Interviewer: The target is the bifunctional adenosylcobinamide kinase/adenosylcobinamide-phosphate guanylyltransferase of Kitasatospora purpeofusca, possibly just one domain of it: MITLVLGGRRSGKSDIAQEVVGSGPVTYLATLVADTPVTEARVARHRSVRPASWRVVEEPREIAAVLRASEGTVLVEDLTGWVGNDVEGADFESLAFALGSRAGDTVLVSEDVSAVRGRLPAAEERYYDRLGELNQIVSRMAQRVLYVVAARAVEVPRWHPEGSGIVPLDARPGYGLPSA

The starting design is a 69-residue minibinder: DAIRIENLYNAMLYFYPENAKKIKKRYKKIKKKFDGDGKKILKEVKKLFAEPKKKKSKKKIKKFAKKAD

Structure prediction before any mutation:
């Protein structure tokens, strides 16, 4: 099962993602590089809130390989950092294949790009374009999308053109896969 | 297995929209041929995903590597 957890900075999305994975064995896939005082503080904060029993894999770039090699539940924290580590080189297709091939549950944390405001330099625009694209790819694959704001979460349903935006039973995987 | 099959199928349609008719046709054949055998369907869908990925990914990787240098 794939769960995408979206939110802005300081939304509580990391806490919600940890509640989603539960108390069982988890591989925590950390994508942040602690190479500045700001990123060092962020990594330390993430370390302080996660259970000490979780297996930690620090991998800023090759997350698809870690996902393929990992059994059981993986928590990816986060897609935001992963894209930022190599904006043009992050391989979305390899990630999608790894996500779709895994038997275990995967929970991915990412930043909602619609929370970004104002005019941005071209390099930052490219980054948010790439992150927004990735969020859509992962959202299409996910069975559950949670939007987190102010430590609250709502499940975001799939849009169906003939519906009111209310989630139908998302015709469960295996109901006769999409024929169109 | 059904979840993984759906995920890979939808990913193929996303990354190869120009081949959507071909992908849908081959997917239907796989489902019909191995109806009720989720493990075999998954194996064949993984093979189908690898075919366009091998061809397109090599070209895409070279293009990105060239720009990065």
């Amino acid at each position: 099962m794939i769960t995408l957890v979206l939110g802005g900075r300081r939304s509580g999305k990391s806490d919600i993602a940890q509640e989603v994975v539960g108390s069982g064995p988890v591989t925590y896939l950390a994508t942040l590089v602690a190479d500045t005082p700001v990123t060092e503080a962020r990594v330390a904060r993430h370390r302080s809130v996660r259970p000490a029993s979780w297996r930690v894999v620090e991998e800023p770039r090759e997350i698809a390989a870690v996902l393929r090699a990992s059994e059981g539940t993986v928590l990816v924290e986060d897609l935001t950092g992963w894209v930022g580590n190599d904006v043009e080189g992050a391989d979305f297709e390899s990630l999608a294949f790894a996500l779709g091939s895994r038997a275990g549950d995967t929970v991915l944390v990412s930043e909602d790009v619609s929370a970004v405001r104002g005019r941005l330099p071209a390099a930052e625009e490219r980054y948010y374009d790439r992150l927004g694209e990735l969020n859509q790819i992962v959202s299409r694959m996910a069975q559950r999308v949670l939007y987190v704001v102010a430590a609250r979460a709502v499940e975001v349903p799939r849009w169906h053109p003939e519906g009111s935006g209310i989630v139908p039973l998302d015709a469960r995987p295996g109901y006769g896969l999409p024929s169109a | 297995d059904a979840i993984r099959i759906e995920n890979l199928y939808n990913a193929m349609l996303y990354f190869y929209p120009e081949n959507a008719k071909k992908i849908k046709k081959r997917y239907k054949k796989i489902k019909k041929k191995f109806d009720g055998d989720g493990k075999k369907i998954l194996k064949e869908v993984k093979k189908l995903f690898a075919e366009p990925k091998k061809k397109k990914s090599k070209k895409k990787i070279k293009k990105f590597a060239k720009k990065a240098d």

Where do they meet?

Designer: The binder's first and third helices lie against a largely helical surface. It offers hydrophobic side chains at target Phe92, Ala96, Phe97, Ile137 and Met141, with Glu93, Ser101 and Gln143 as polar neighbors. All structures and outcomes here are model predictions, so experiments might show different effects on binding.

Interviewer: What happens with E6L and N7S in the binder's first helix?

Designer: The mutant ranks level with the start, which remains the running best. Binder Glu6 has no stable contact, while Asn7 rests against target Met141. The mutant's placement is too uncertain to say what leucine and serine do.

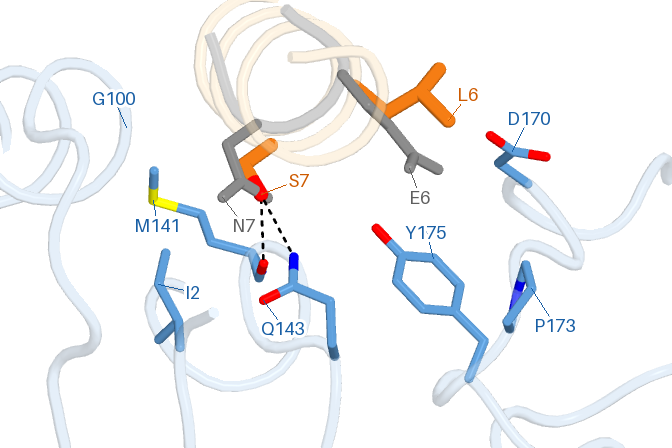
Binder mutations N7S and E6L near target Gly100, Met141 and Gln143, with old side chains gray, new ones orange and target residues blue. The close-ups each come from a single predicted structure, whose polar contacts are dashed; the text goes by what most predictions agree on, which may be fewer bonds.

Interviewer: And R4Q with F15M?

Designer: Again the ranking is about the same, so neither stays. Binder Arg4 hydrogen-bonds to the backbone of target Ser101 and lies along Gly100, Arg102 and Ala103. Binder Phe15 nestles among target Phe92, Glu93, Ala96 and Ile137. Glutamine remains polar and methionine hydrophobic, but their contacts are unresolved.

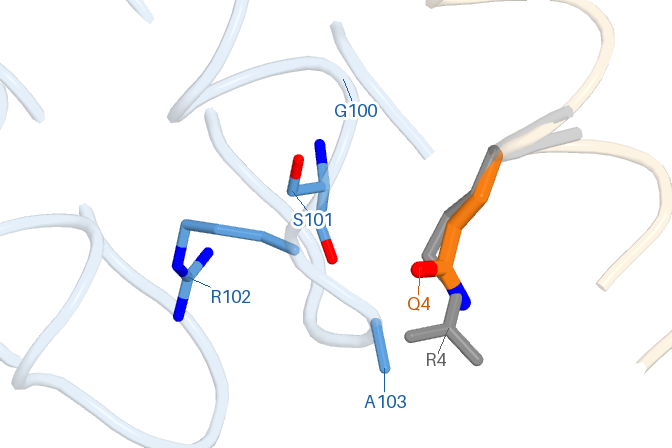
R4Q beside target Gly100, Ser101, Arg102 and Ala103.

Interviewer: What about A2E and R4E?

Designer: That pair is expected to hurt. Binder Ala2 has no regular partner. At position 4, glutamate reverses the charge and cannot donate arginine's hydrogen bond, a possible cause, though the pose is unreliable and the mutations come together.

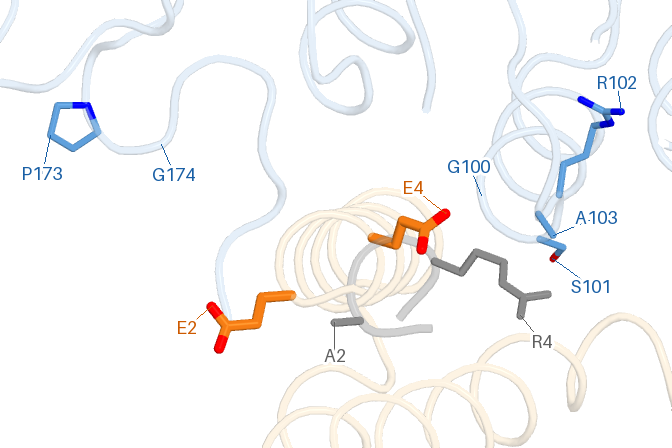
R4E and A2E with target Gly100 through Ala103, Pro173 and Gly174.

Interviewer: How do R4Y and Y14R fare?

Designer: They score below the start. Binder Tyr14 hydrogen-bonds to target Glu133 and touches Ile137, so both mutations replace interface residues. With no dependable placement, I cannot divide the blame.

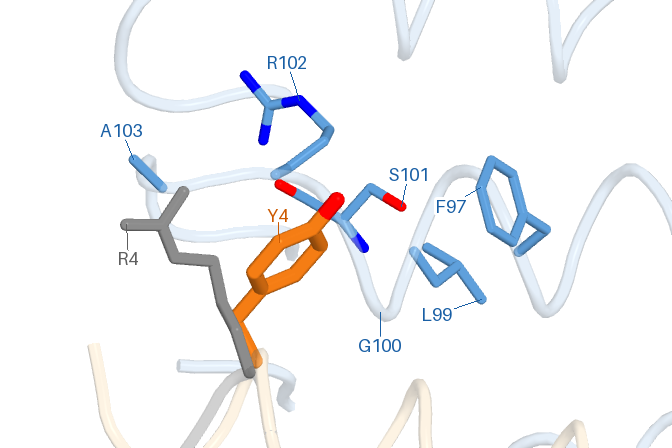
R4Y laid onto the earlier design's pose, near target Phe97 and Leu99 through Ala103.

Interviewer: Take Y27Q with F49I.

Designer: The predicted effect is neutral, and the start stays. Binder Tyr27, in the second helix, makes no lasting contact. Phe49, in the third, leans against target Glu93 and Phe97. Isoleucine keeps that position hydrophobic, but where it settles is unclear.

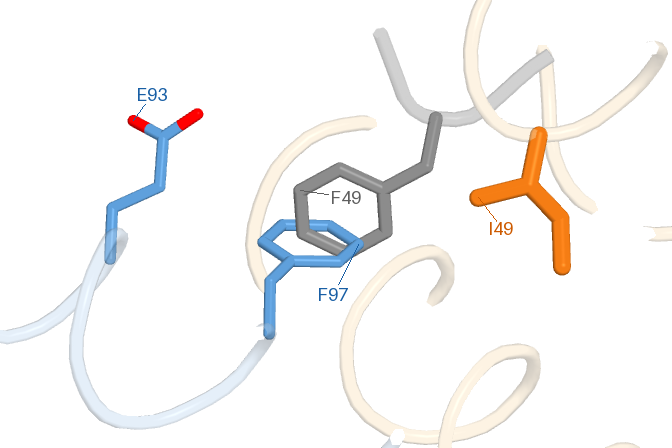
F49I beside target Glu93 and Phe97.

Interviewer: What do N10R and K46R do?

Designer: This mutant ranks worse. Binder Asn10 has no settled contact at this stage, and Lys46 touches target Ser101. Both become bulkier arginines, but the uncertain pose leaves the drop unexplained.

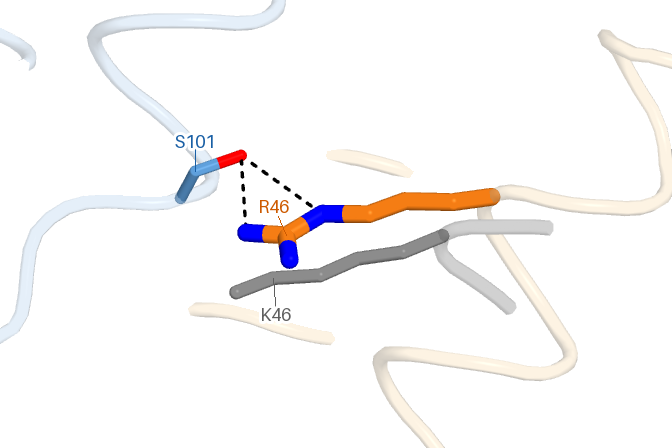
K46R beside target Ser101.

Interviewer: And F15L with K31L?

Designer: They score level with the start and are not kept. Binder Leu15 retains target Glu93 and Ile137 but loses Phe92 and Ala96, while position 31 stays out of the interface. As the binder shifts, its Tyr14 switches its hydrogen bond from target Glu133 to Gln136, and its Phe49 leaves target Glu93.

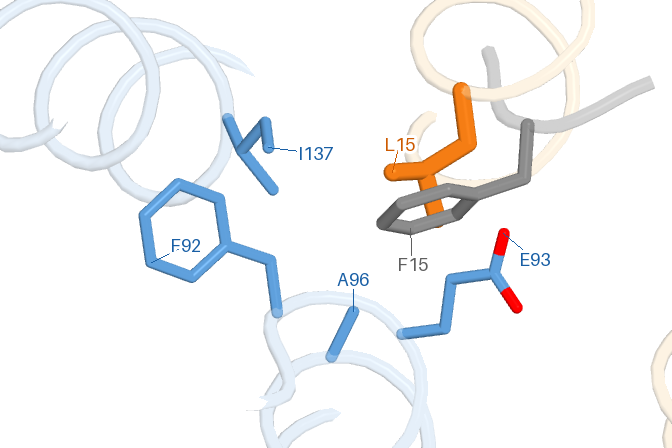
F15L among target Phe92, Glu93, Ala96 and Ile137.

Interviewer: Suppose F15L comes with S57A instead?

Designer: The ranking again holds steady. Binder Ser57 has no consistent contact, and this mutant cannot be placed reliably. Leucine at 15 seems tolerated in both pairings.

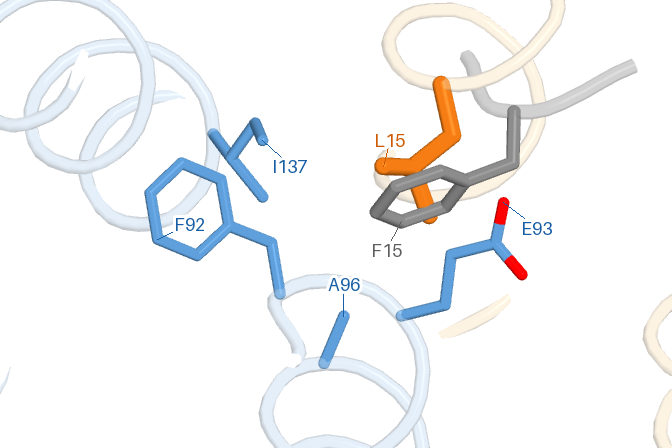
F15L with target Phe92, Glu93, Ala96 and Ile137 around it.

Interviewer: What about F15I alone?

Designer: Its predicted effect is negative. The pose is doubtful, but isoleucine branches close to the backbone, so it may fit the phenylalanine's niche less well than leucine or methionine.

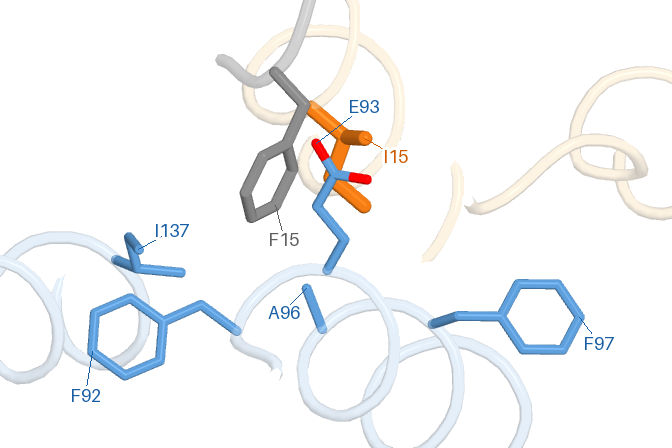
F15I near target Phe92, Glu93, Ala96, Phe97 and Ile137.

Interviewer: How about K32E and K53M?

Designer: That mutant ranks far better and becomes the running best. In the binder's third helix, Lys53 touches target Glu93, whereas Met53 also reaches Phe97. An uncharged, flexible side chain plausibly suits that aromatic ring. Binder position 32 has no steady contact either way, but I cannot exclude a contribution from it.

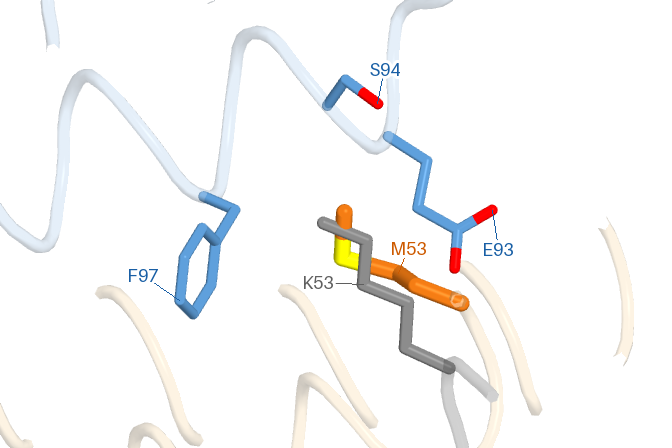
K53M beside target Glu93, Ser94 and Phe97.

Interviewer: On that design, what do L8T and Y14R do?

Designer: They score far below it. Binder Leu8 lies against target Phe97 and Gly100, which a smaller, polar threonine would probably cover poorly. Yet Y14R also replaces an interface ring, and no trustworthy pose emerges, so either could be responsible.

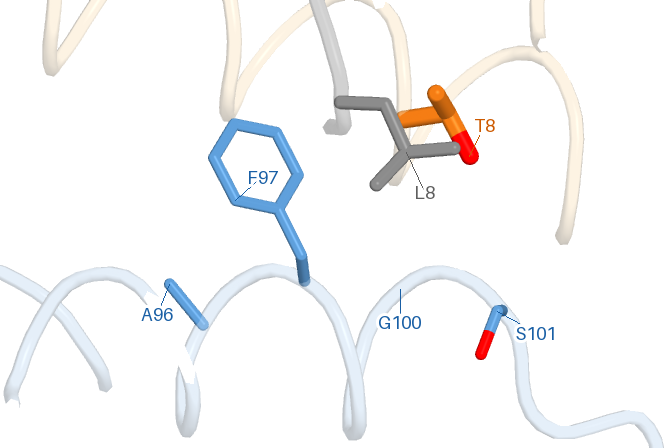
L8T near target Ala96, Phe97, Gly100 and Ser101.

Interviewer: And R4Q by itself?

Designer: It is expected to hurt. Binder Gln4 touches target Ser101, Arg102 and Ala103, but lacks arginine's hydrogen bond to the Ser101 backbone. The pose moves: binder Asn7 trades target Met141 for Gly100 and Gln143, binder Ala11 meets target Phe97, and binder Ile3 leaves target Gln143. Arginine's reach may help anchor this helix, although the earlier pairing with F15M shows no net penalty.

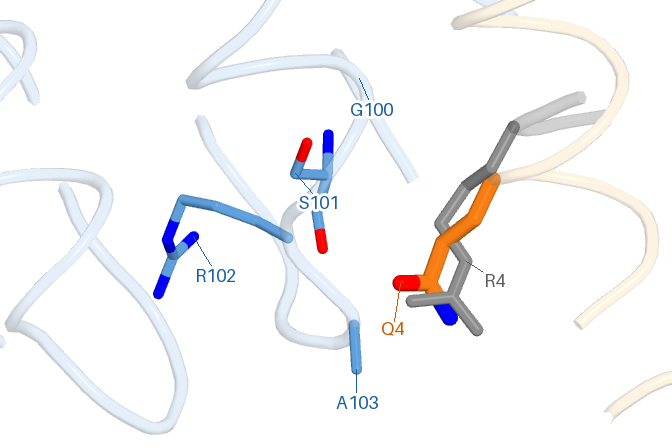
R4Q next to target Gly100, Ser101, Arg102 and Ala103.

Interviewer: What happens with I3N and K28E?

Designer: The predicted effect is positive, and both join the running best. Binder Ile3 rests against target Gln143, which Asn3 only grazes. Position 28, in the binder's second helix, has no stable contact before or after. A polar residue may suit the edge of the site, but the contacts don't explain the gain.

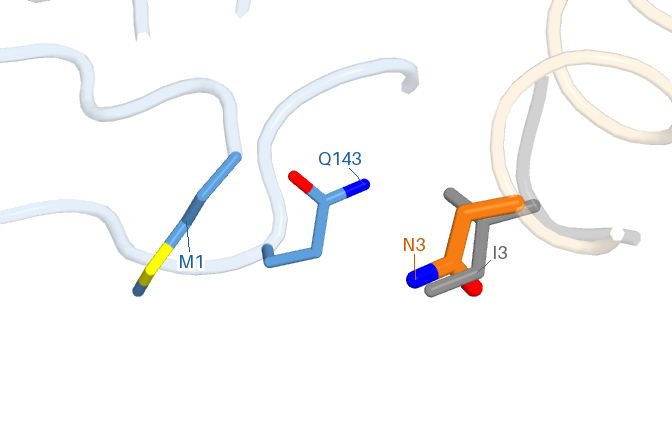
I3N near target Met1 and Gln143.

Interviewer: And N7S with A50Q?

Designer: This mutant scores above the running best and replaces it. Binder Asn7 by now hydrogen-bonds to the backbone of target Met141. Ser7 keeps that bond and adds one to target Gln143. Binder Gln50 lies against target Phe97, which alanine hardly reaches.

The pose shifts too. Binder Asn10 bonds to the backbone of target Arg140, while binder Ala11 and Tyr14 meet target Met141 and Arg140, respectively. Binder Lys46 loses a hydrogen bond to target Ser101, and binder Met53 leaves target Ser94 and Phe97. The shorter serine may let the first helix settle closer, but N7S is neutral alongside E6L and is never isolated.

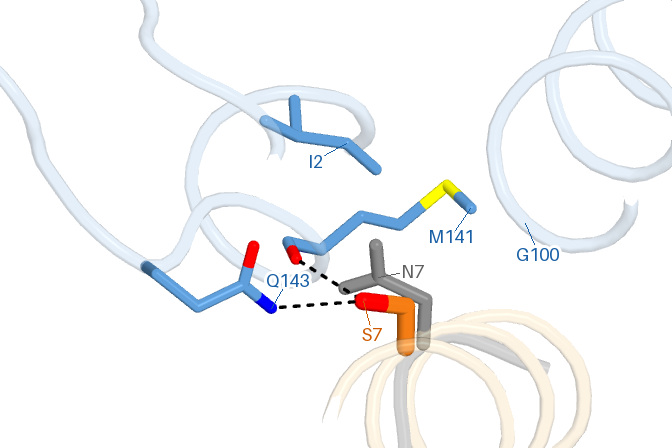
N7S near target Ile2, Gly100, Met141 and Gln143, with the old binder laid onto the new pose.

Interviewer: What does Y14A do?

Designer: It is expected to help, and it is carried forward. Binder Tyr14 contacts target Glu133, Ile137 and Arg140, whereas alanine just brushes Ile137 and Arg140. The binder moves, bringing its Phe49 against target Ala96. Removing bulk may allow better seating, which would fit both Y14R mutants ranking worse, though each carries another mutation.

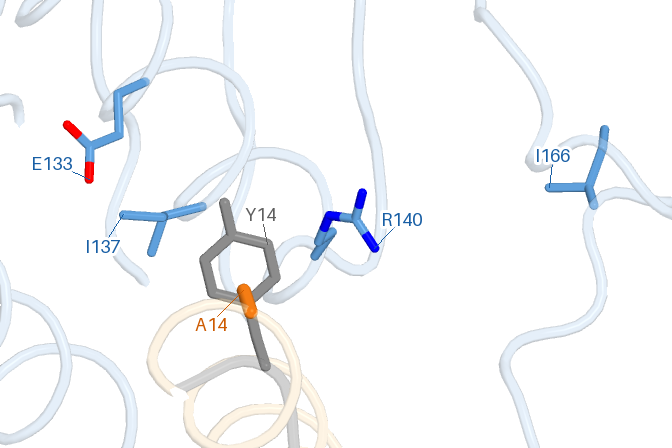
Y14A near target Glu133, Ile137, Arg140 and Ile166.

Interviewer: And F15Q?

Designer: It ranks far worse. Binder Gln15 keeps target Glu93 and Ile137 but loses Phe92 and Ala96. Binder Ala14 gains contact with target Ile137, and binder Phe49 replaces Met53 against target Glu93. Leucine gives up the same contacts at 15 without a drop, in an earlier design, so the likelier problem is a polar amide in a hydrophobic niche.

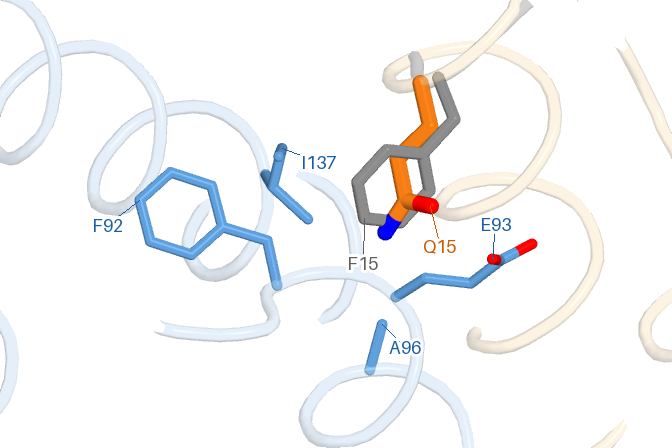
F15Q among target Phe92, Glu93, Ala96 and Ile137.

Interviewer: Which design comes out best overall?

Designer: The one carrying I3N, N7S, Y14A, K28E, K32E, A50Q and K53M. It ranks far better than the start, and its interface is predicted with confidence: DANRIESLYNAMLAFYPENAKKIKKRYEKIKEKFDGDGKKILKEVKKLFQEPMKKKSKKKIKKFAKKAD

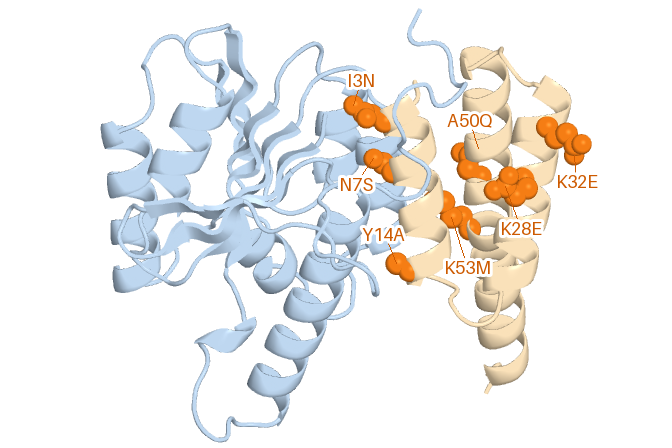
The final complex, with the target pale blue, the binder pale orange and side chains that differ from the start as orange spheres.

Interviewer: So what does this target want from a binder?

Designer: The predictions favor a hydrophobic center. Binder Phe15 fills the niche by target Phe92, Ala96 and Ile137, while binder Leu8, Lys46, Phe49 and Gln50 surround target Phe97.

Around that, they favor hydrogen bonds to the target's backbone: binder Arg4 to Ser101, Ser7 to Met141 and Asn10 to Arg140. Target Glu93 takes a hydrogen bond from binder Tyr16, a salt bridge from Lys56 and a contact from Met53. A small side chain is preferred at binder position 14, while the support for Asn3, Ser7, Gln50 and Met53 comes only from paired mutations.

They argue against glutamine or isoleucine at binder position 15 and against replacing Arg4. Less certainly, they also disfavor threonine at 8 and arginine at 10, 14 or 46.